Interviewer: The target is tRNA (cytidine(56)-2'-O)-methyltransferase from Methanothrix thermoacetophila: MRITVLRLGHRPERDKRITTHVGLVARAFGADEILIEGRDESVVESLRDVVNRWGGSFSVTDGIAWRDELRRFRDSGGKIVHLTMYGRRIDEVIGEIRSCERIMVVVGAEKVPPDVYDIADWNVAVGNQPHSEVAALAVFLDRLFMGEELEKDFGGRLKVIPAARGKVVLDRGL

The starting design is a 77-residue minibinder: NEEKEENARRRRRIRHAIVKLIVEADRKYFEELAKIDKEGGDDADEKREKAEKEYDDKFDWLMEQLEKLPEEAKAEQ

Co-folded model of the target and the binder:
Amino acid sequence: MRITVLRLGHRPERDKRITTHVGLVARAFGADEILIEGRDESVVESLRDVVNRWGGSFSVTDGIAWRDELRRFRDSGGKIVHLTMYGRRIDEVIGEIRSCERIMVVVGAEKVPPDVYDIADWNVAVGNQPHSEVAALAVFLDRLFMGEELEKDFGGRLKVIPAARGKVVLDRGL
Amino acid sequence: NEEKEENARRRRRIRHAIVKLIVEADRKYFEELAKIDKEGGDDADEKREKAEKEYDDKFDWLMEQLEKLPEEAKAEQ
């Protein structure tokens, strides 16, 4: 499956950190690229530095005109998943989404144009509480790859994750 | 085989645990923002900046740990 993330509504003076975090999640959870509505060279450079440091082929593009991009994607046979708290529950639709060859995962800021809801093949809610687009994307991609983790084997030995401020203990004993 | 299945399951659990920690950090951040908004005061903006930095530091650390996980082994081809 090929996965493109589309970040709508990026505002360079307010959203640099959040959009960068969306890109970090997109890369780390197995998306192939991020497209950013709006131009922001600092976000693009930050994400490309991560790719250069940690490897992989994740690509970053800003200055996206979202309406034409979504239309072209659908016309080429791609399917569009819009992450929104006003969507259908992820459990109800994730099986259908996993069968796609190419998807675009649309994450917006506070408000998205109503047309995005109409264009999407699925409008998907990942939880029943307000969440940032960053958390929503992480949950969605984690659920999407549940059955594909074996194929996306990270190779090598599993590392003990050092304790975070909130404690991450991943042991070998299950 | 059993070993490969076990390793894949372990790797999935680690990734899933990191996602849970991201969601927890996200929830705590929004709860703190709501608390700041309810209390108000002359230092509300400073408190919001502090809460944001605490979230970002935790998020960045979690993402760094996730990126240190081994990459896919298909390079054997």
């Amino acid at each position: 499956m090929r996965i493109t993330v589309l970040r709508l509504g990026h505002r360079p003076e307010r959203d640099k950190r959040i959009t960068t975090h969306v890109g970090l999640v997109a890369r780390a959870f197995g998306a192939d690229e991020i497209l950013i509505e709006g131009r922001d060279e600092s976000v693009v450079e930050s994400l490309r530095d991560v790719v250069n440091r940690w490897g992989g082929s994740f690509s970053v593009t800003d200055g996206i005109a979202w309406r034409d991009e979504l239309r072209r994607f659908r016309d080429s046979g791609g399917k569009i998943v819009h992450l929104t708290m006003y969507g259908r529950r992820i459990d109800e639709v994730i099986g259908e989404i996993r069968s796609c060859e190419r998807i675009m995962v649309v994450v917006g800021a506070e408000k998205v144009p109503p047309d995005v809801y109409d264009i999407a093949d699925w409008n998907v809610a990942v939880g029943n509480q307000p969440h940032s687009e960053v958390a929503a994307l992480a949950v969605f991609l984690d659920r999407l790859f549940m059955g594909e983790e074996l194929e996306k084997d990270f190779g090598g030995r599993l590392k003990v994750i050092p304790a975070a401020r909130g404690k991450v203990v991943l042991d070998r004993g299950l | 085989n059993e070993e490969k299945e076990e390793n894949a399951r372990r790797r999935r659990r680690i990734r899933h645990a990191i996602v849970k920690l991201i969601v927890e950090a996200d929830r705590k951040y929004f709860e703190e923002l709501a608390k700041i908004d309810k209390e108000g005061g002359d230092d509300a903006d400073e408190k919001r900046e502090k809460a944001e930095k605490e979230y970002d530091d935790k998020f960045d650390w979690l993402m760094e740990q996730l990126e240190k996980l081994p990459e896919e082994a298909k390079a054997e081809q």

How does it sit?

Designer: It lays two helices against the target. On the first, Val19 nestles among target Phe29, Ala138 and Val139, Arg15 and His16 engage target Asp142, and Asp26 hydrogen-bonds to target Ser132. On the second, Phe59 and Met63 cover a patch around target Val25, while acidic side chains pair with target arginines. Every structure and change in binding here is predicted, not measured.

Interviewer: Does Trp61→Phe/Ala73→Glu make it a weaker binder?

Designer: Yes, it is predicted to be weaker. Neither second-helix position holds a lasting contact before or after. The binder shifts, and its Glu52 loses a salt bridge to target Arg17, so the effect may be indirect.

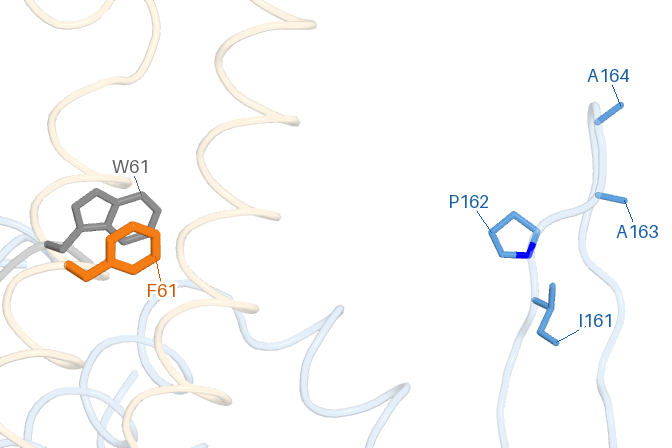
Trp61→Phe is shown with the old side chain gray, the new one orange, and target Ile161, Pro162, Ala163 and Ala164 blue. Throughout, dashed lines are the polar contacts of just the one model drawn; some don't hold up in repeat predictions, and the text doesn't count them.

Interviewer: Does Arg10→Leu enhance affinity over the baseline, our best design so far?

Designer: No, predicted affinity is comparable. This first-helix arginine only grazes target Leu158, and leucine finds no regular partner, so little seems to be at stake.

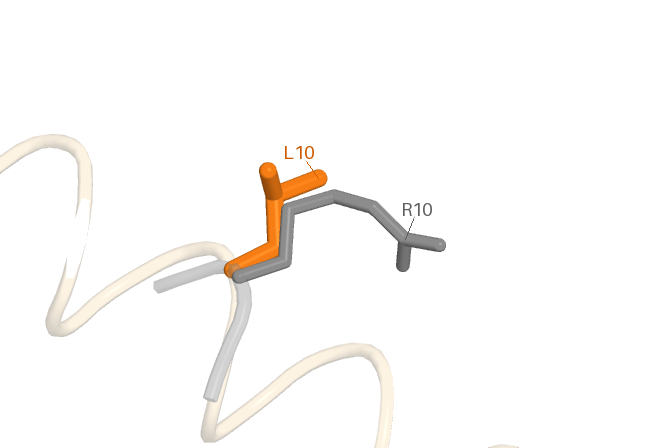
Arg10→Leu is shown with the old binder laid onto the new pose and no target residue close enough to draw.

Interviewer: Is Glu67→Ile predicted to be an improvement?

Designer: No, a step backward. This second-helix glutamate forms a salt bridge with target Arg27 and rests against Trp54. Isoleucine keeps the tryptophan and reaches target Leu24 and Val50, but gives up the charge pair, and the binder moves. The added nonpolar contact apparently fails to compensate.

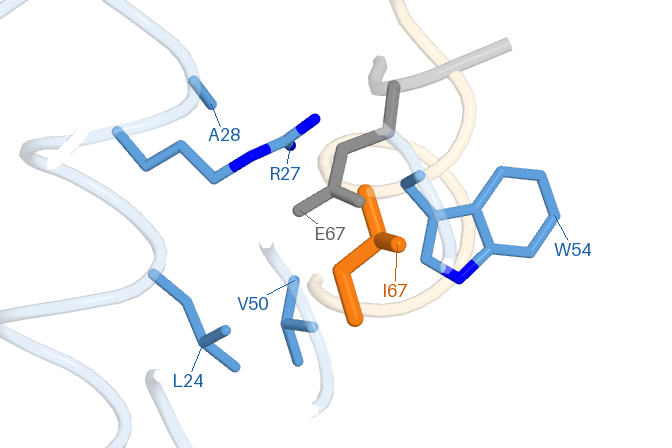
Glu67→Ile is shown with target Leu24, Arg27, Ala28, Val50 and Trp54.

Interviewer: Briefly: His16→Arg/Pro70→Ala and binding?

Designer: Essentially no predicted effect. Binder position 16 trades a hydrogen bond to target Asp142 for contact with Met146, while position 70 stays free. New salt bridges from the binder's N-terminal end to target Lys159 may offset the loss.

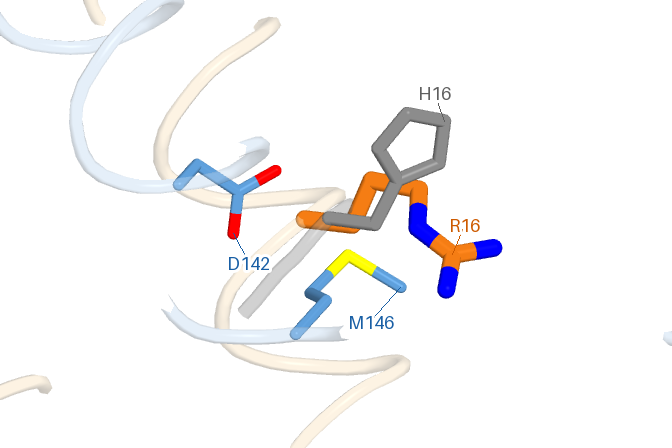
His16→Arg is shown with target Asp142 and Met146.

Interviewer: Does Ile14→Glu/Leu66→Ala weaken binding?

Designer: No, predicted binding is stronger, and this becomes the baseline. On the first helix, position 14 lets go of target Leu170. On the second, alanine keeps target Phe29 but loses Ala28. The binder resettles, bringing its Ile22 and Met63 onto Phe29. A smaller residue at 66 may allow that fit, though neither change is tested alone.

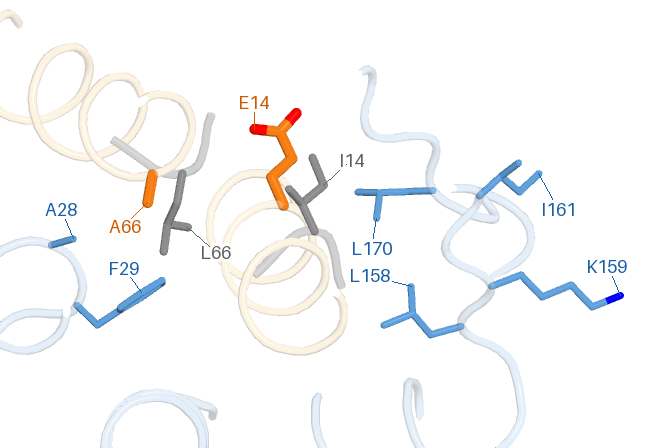
Leu66→Ala and Ile14→Glu are shown with target residues including Ala28, Phe29 and Leu170.

Interviewer: Does Asp26→Ser/Phe30→Ser/Glu52→Asp show enhanced affinity over that baseline?

Designer: No, predicted affinity is greatly diminished. In the baseline, Asp26 hydrogen-bonds to the backbone of target His131 and Ser132, and Phe30 leans on both. The small serines all but abandon this loop, while Asp52 preserves the salt bridge to target Arg17. That points to losing the loop as the likely cause, without singling out either serine.

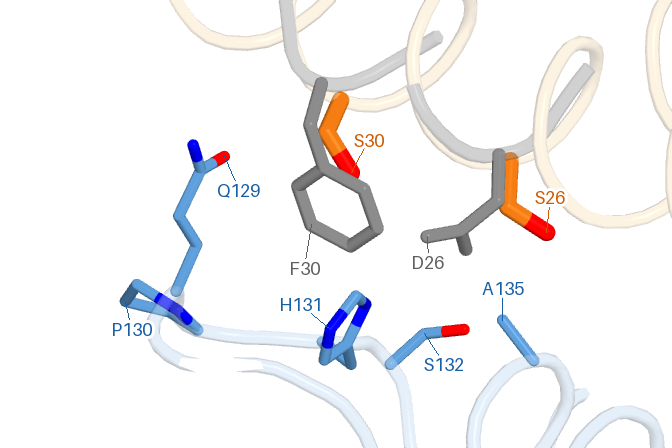
Asp26→Ser and Phe30→Ser are shown with target Gln129, Pro130, His131, Ser132 and Ala135.

Interviewer: Would Arg13→Thr be an improvement?

Designer: No, it is modelled as roughly equal. The first-helix arginine has no lasting partner, whereas threonine meets target Ile161. Binder Asp26 meanwhile loses its bond to the backbone of target Ser132, perhaps cancelling the gain.

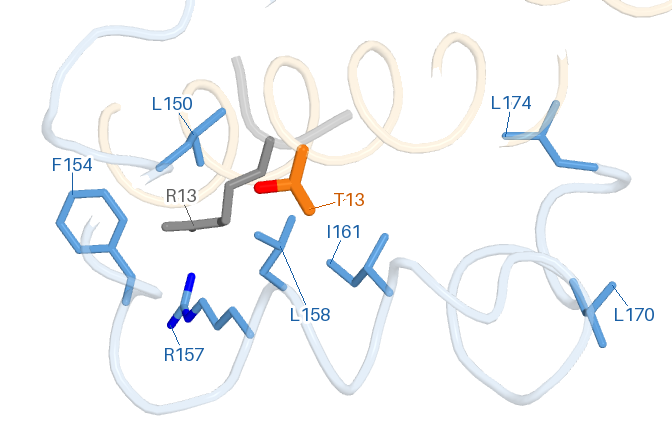
Arg13→Thr is shown with target residues including Leu150, Phe154 and Ile161.

Interviewer: What does Asp26→Tyr/Glu67→Phe do to binding?

Designer: It severely impairs predicted binding. Aromatic rings replace the carboxylates that hold the target's Ser132 loop and Arg27. The mutant cannot be placed reliably, so its contacts are unknown, and blaming those lost polar links is only an inference.

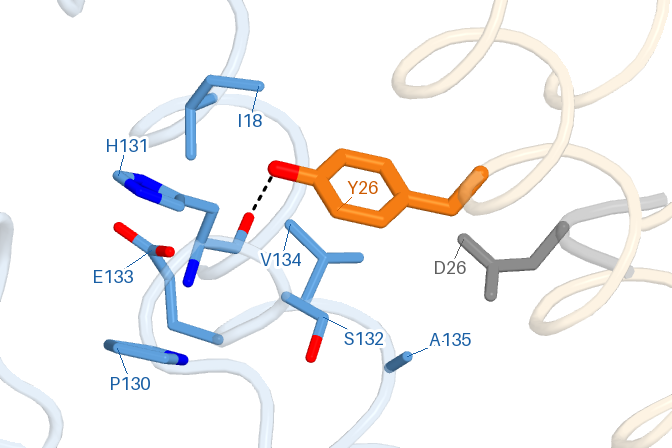
Asp26→Tyr is shown with target residues including His131, Ser132 and Ala135.

Interviewer: Does His16→Arg/Glu67→Gln/Lys74→Glu make a weaker binder?

Designer: Yes, far weaker in the prediction. Arg16 fails to keep histidine's hydrogen bond to target Asp142. Gln67 hydrogen-bonds to target Trp54 but loses the Arg27 salt bridge, and the previously free position 74 just brushes target Gly56. Losing two polar links together may explain the drop.

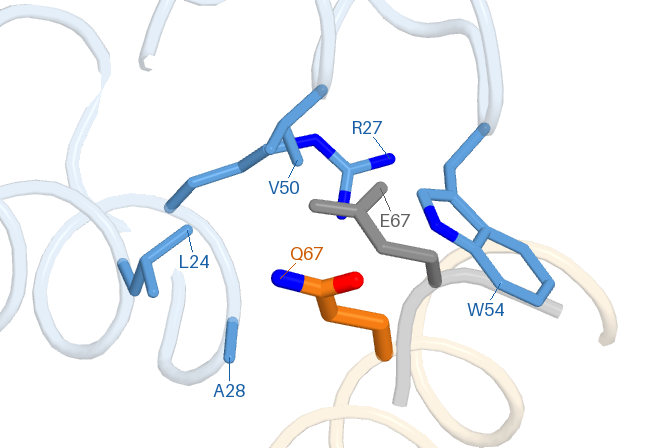
Glu67→Gln is shown with target Leu24, Arg27, Ala28, Val50 and Trp54.

Interviewer: Is affinity enhanced with Trp61→Asp/Glu67→Leu?

Designer: No, computed affinity is comparable. Binder position 61 stays off the target. Leu67 loses the salt bridge but lies against target Arg27, Ala28, Val50 and Trp54. Leucine's shape may repay the lost charge where isoleucine's does not, although the baseline differs and a second change is present.

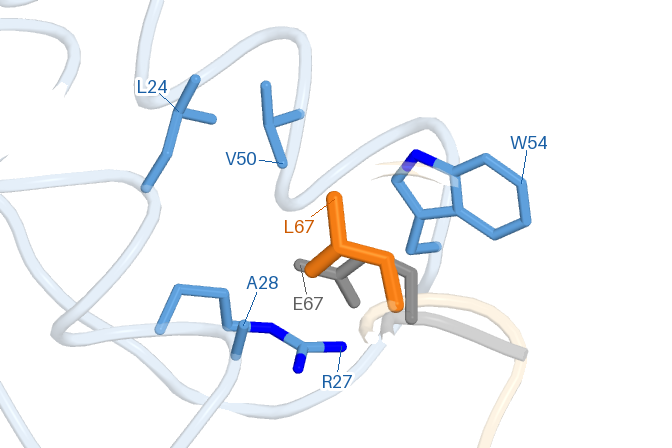
Glu67→Leu is shown with target Leu24, Arg27, Ala28, Val50 and Trp54.

Interviewer: Is Lys20→Gln/Asp60→Tyr/Lys74→Arg predicted to improve on the baseline?

Designer: Yes, slightly, and all three changes carry forward. On the second helix, Asp60 hardly reaches target His21, whereas tyrosine hydrogen-bonds to it and rests against both His21 and Leu24. Binder position 20 remains unengaged, and Arg74 only skims target Gly30. Tyrosine's reach and polar tip make it a plausible contributor, but no mutant isolates it.

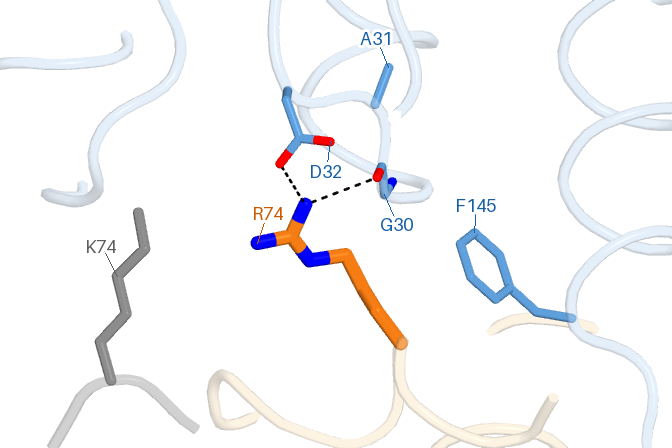
Lys74→Arg is shown with target Gly30, Ala31, Asp32 and Phe145, with the old binder laid onto the new pose.

Interviewer: Briefly: Glu14→Gln/Tyr29→Glu and binding?

Designer: No appreciable effect is predicted. Binder position 14, previously free, gains hydrogen bonds to the backbone of target Gly173 and Leu174. Binder Glu29 forms a salt bridge with target Arg17, which the tyrosine only grazes. Contacts lost elsewhere, including binder Phe30 against target Ser132, may balance these gains.

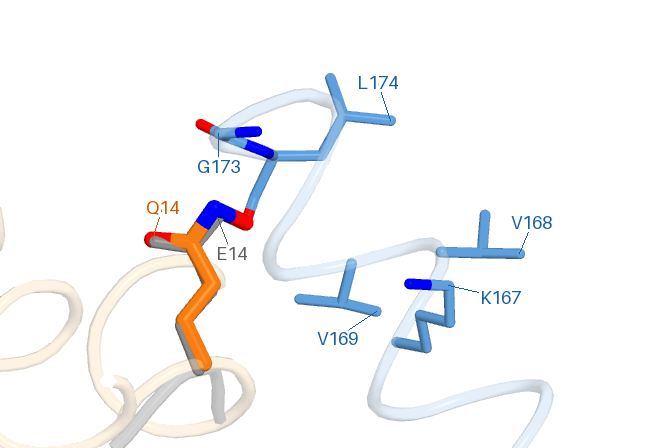
Glu14→Gln is shown with target residues including Val169, Gly173 and Leu174.

Interviewer: Does Val19→Trp weaken binding?

Designer: Yes, predicted binding is much weaker. Valine fits among target Phe29, Ala138, Val139 and Asp142. Tryptophan still touches the first three, but loses Asp142, and the binder is displaced. The site seems too tight for so large a ring.

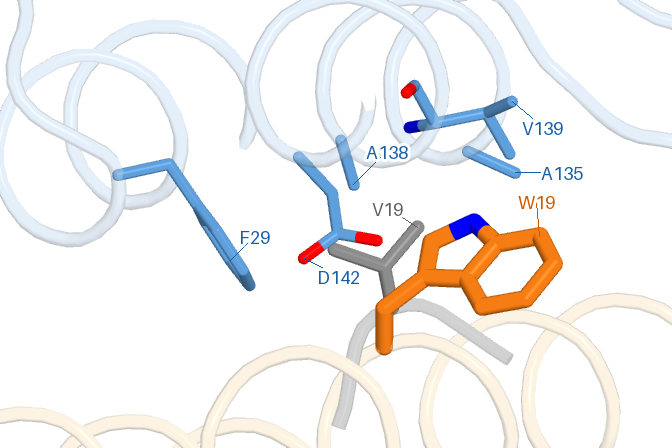
Val19→Trp is shown with target Phe29, Ala135, Ala138, Val139 and Asp142.

Interviewer: Does the Arg13→Val/Glu67→Leu mutant show enhanced affinity?

Designer: No, it is expected to be comparable. Binder position 13 moves from target Leu150 to Phe154 and Leu170. Leu67 again gives up the salt bridge while lying against target Arg27, Ala28 and Trp54, consistent with an even trade.

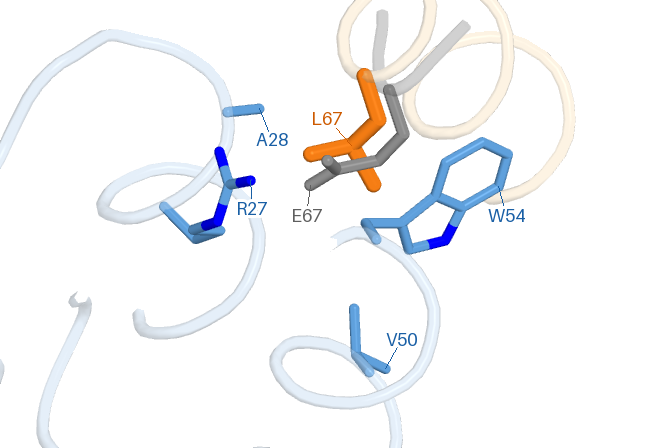
Glu67→Leu is shown with target Arg27, Ala28, Val50 and Trp54.

Interviewer: Would Pro70→Val be an improvement?

Designer: Yes, a slight predicted improvement, and it joins the baseline. Proline makes no lasting contact, and valine only brushes target Ala28. Farther along, however, binder Glu71 now meets target Trp54, and binder Arg74 hydrogen-bonds to that residue's backbone. Proline disrupts helical hydrogen bonding, so replacing it may help the second helix's end settle.

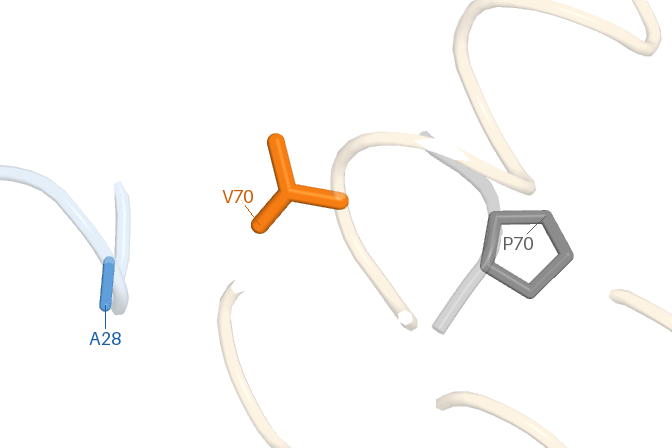
Pro70→Val is shown with target Ala28, with the old binder laid onto the new pose.

Interviewer: Briefly: Glu67→Gln alone, and binding?

Designer: It impairs predicted binding. Glutamine hydrogen-bonds to target Arg27 and the Trp54 backbone, but cannot form glutamate's salt bridge. The binder shifts, and its Tyr60 loses the hydrogen bond to target His21. Glutamine seemingly sacrifices the charge without offering leucine's nonpolar fit.

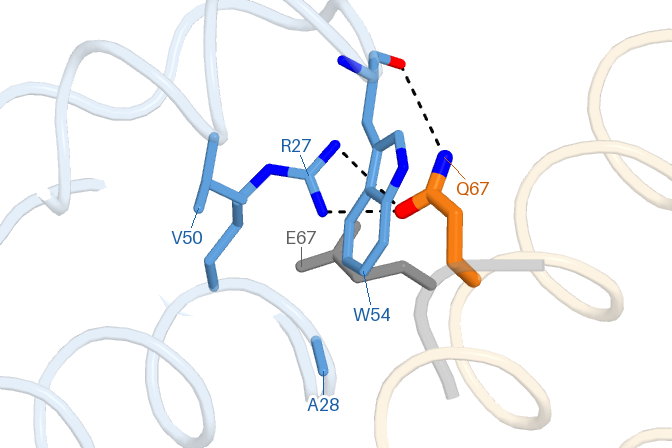
Glu67→Gln is shown with target Arg27, Ala28, Val50 and Trp54.

Interviewer: Which design is best overall?

Designer: The one carrying Ile14→Glu/Lys20→Gln/Asp60→Tyr/Leu66→Ala/Pro70→Val/Lys74→Arg. It is predicted to bind far better than the start, with a confidently modelled interface.

Its sequence is: NEEKEENARRRRRERHAIVQLIVEADRKYFEELAKIDKEGGDDADEKREKAEKEYDDKFYWLMEQAEKLVEEARAEQ

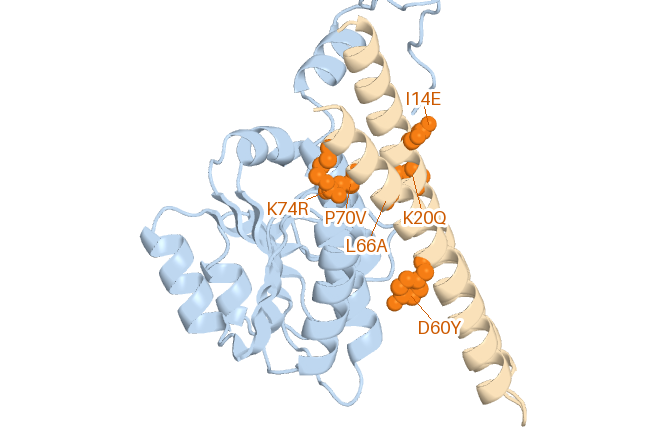
The whole final complex is shown with the target pale blue, the binder pale orange, and side chains that differ from the start as orange spheres.

Interviewer: What does this target want from a binder?

Designer: The predictions favor a snug nonpolar centre with polar anchors around it. On the first helix, that means compact Val19 beside target Phe29, Arg15 and His16 at target Asp142, and Asp26 with Phe30 holding the target's His131–Ser132 loop.

On the second helix, Phe59 and Met63 cover the patch around target Val25, and acidic residues at 52 and 56 face target Arg17, though these roles rest mainly on modelled contacts. Tyrosine at 60 and a small residue at 66 each belong to a favored combination, and valine slightly outdoes proline at 70. Position 67 suits glutamate for target Arg27, with leucine tolerated in the pairs tried.

The predictions argue against a bulky ring at binder position 19, isoleucine or glutamine at 67, and combinations that remove Asp26. Extra contacts at the edge, from positions 13 and 14, bring no clear predicted gain.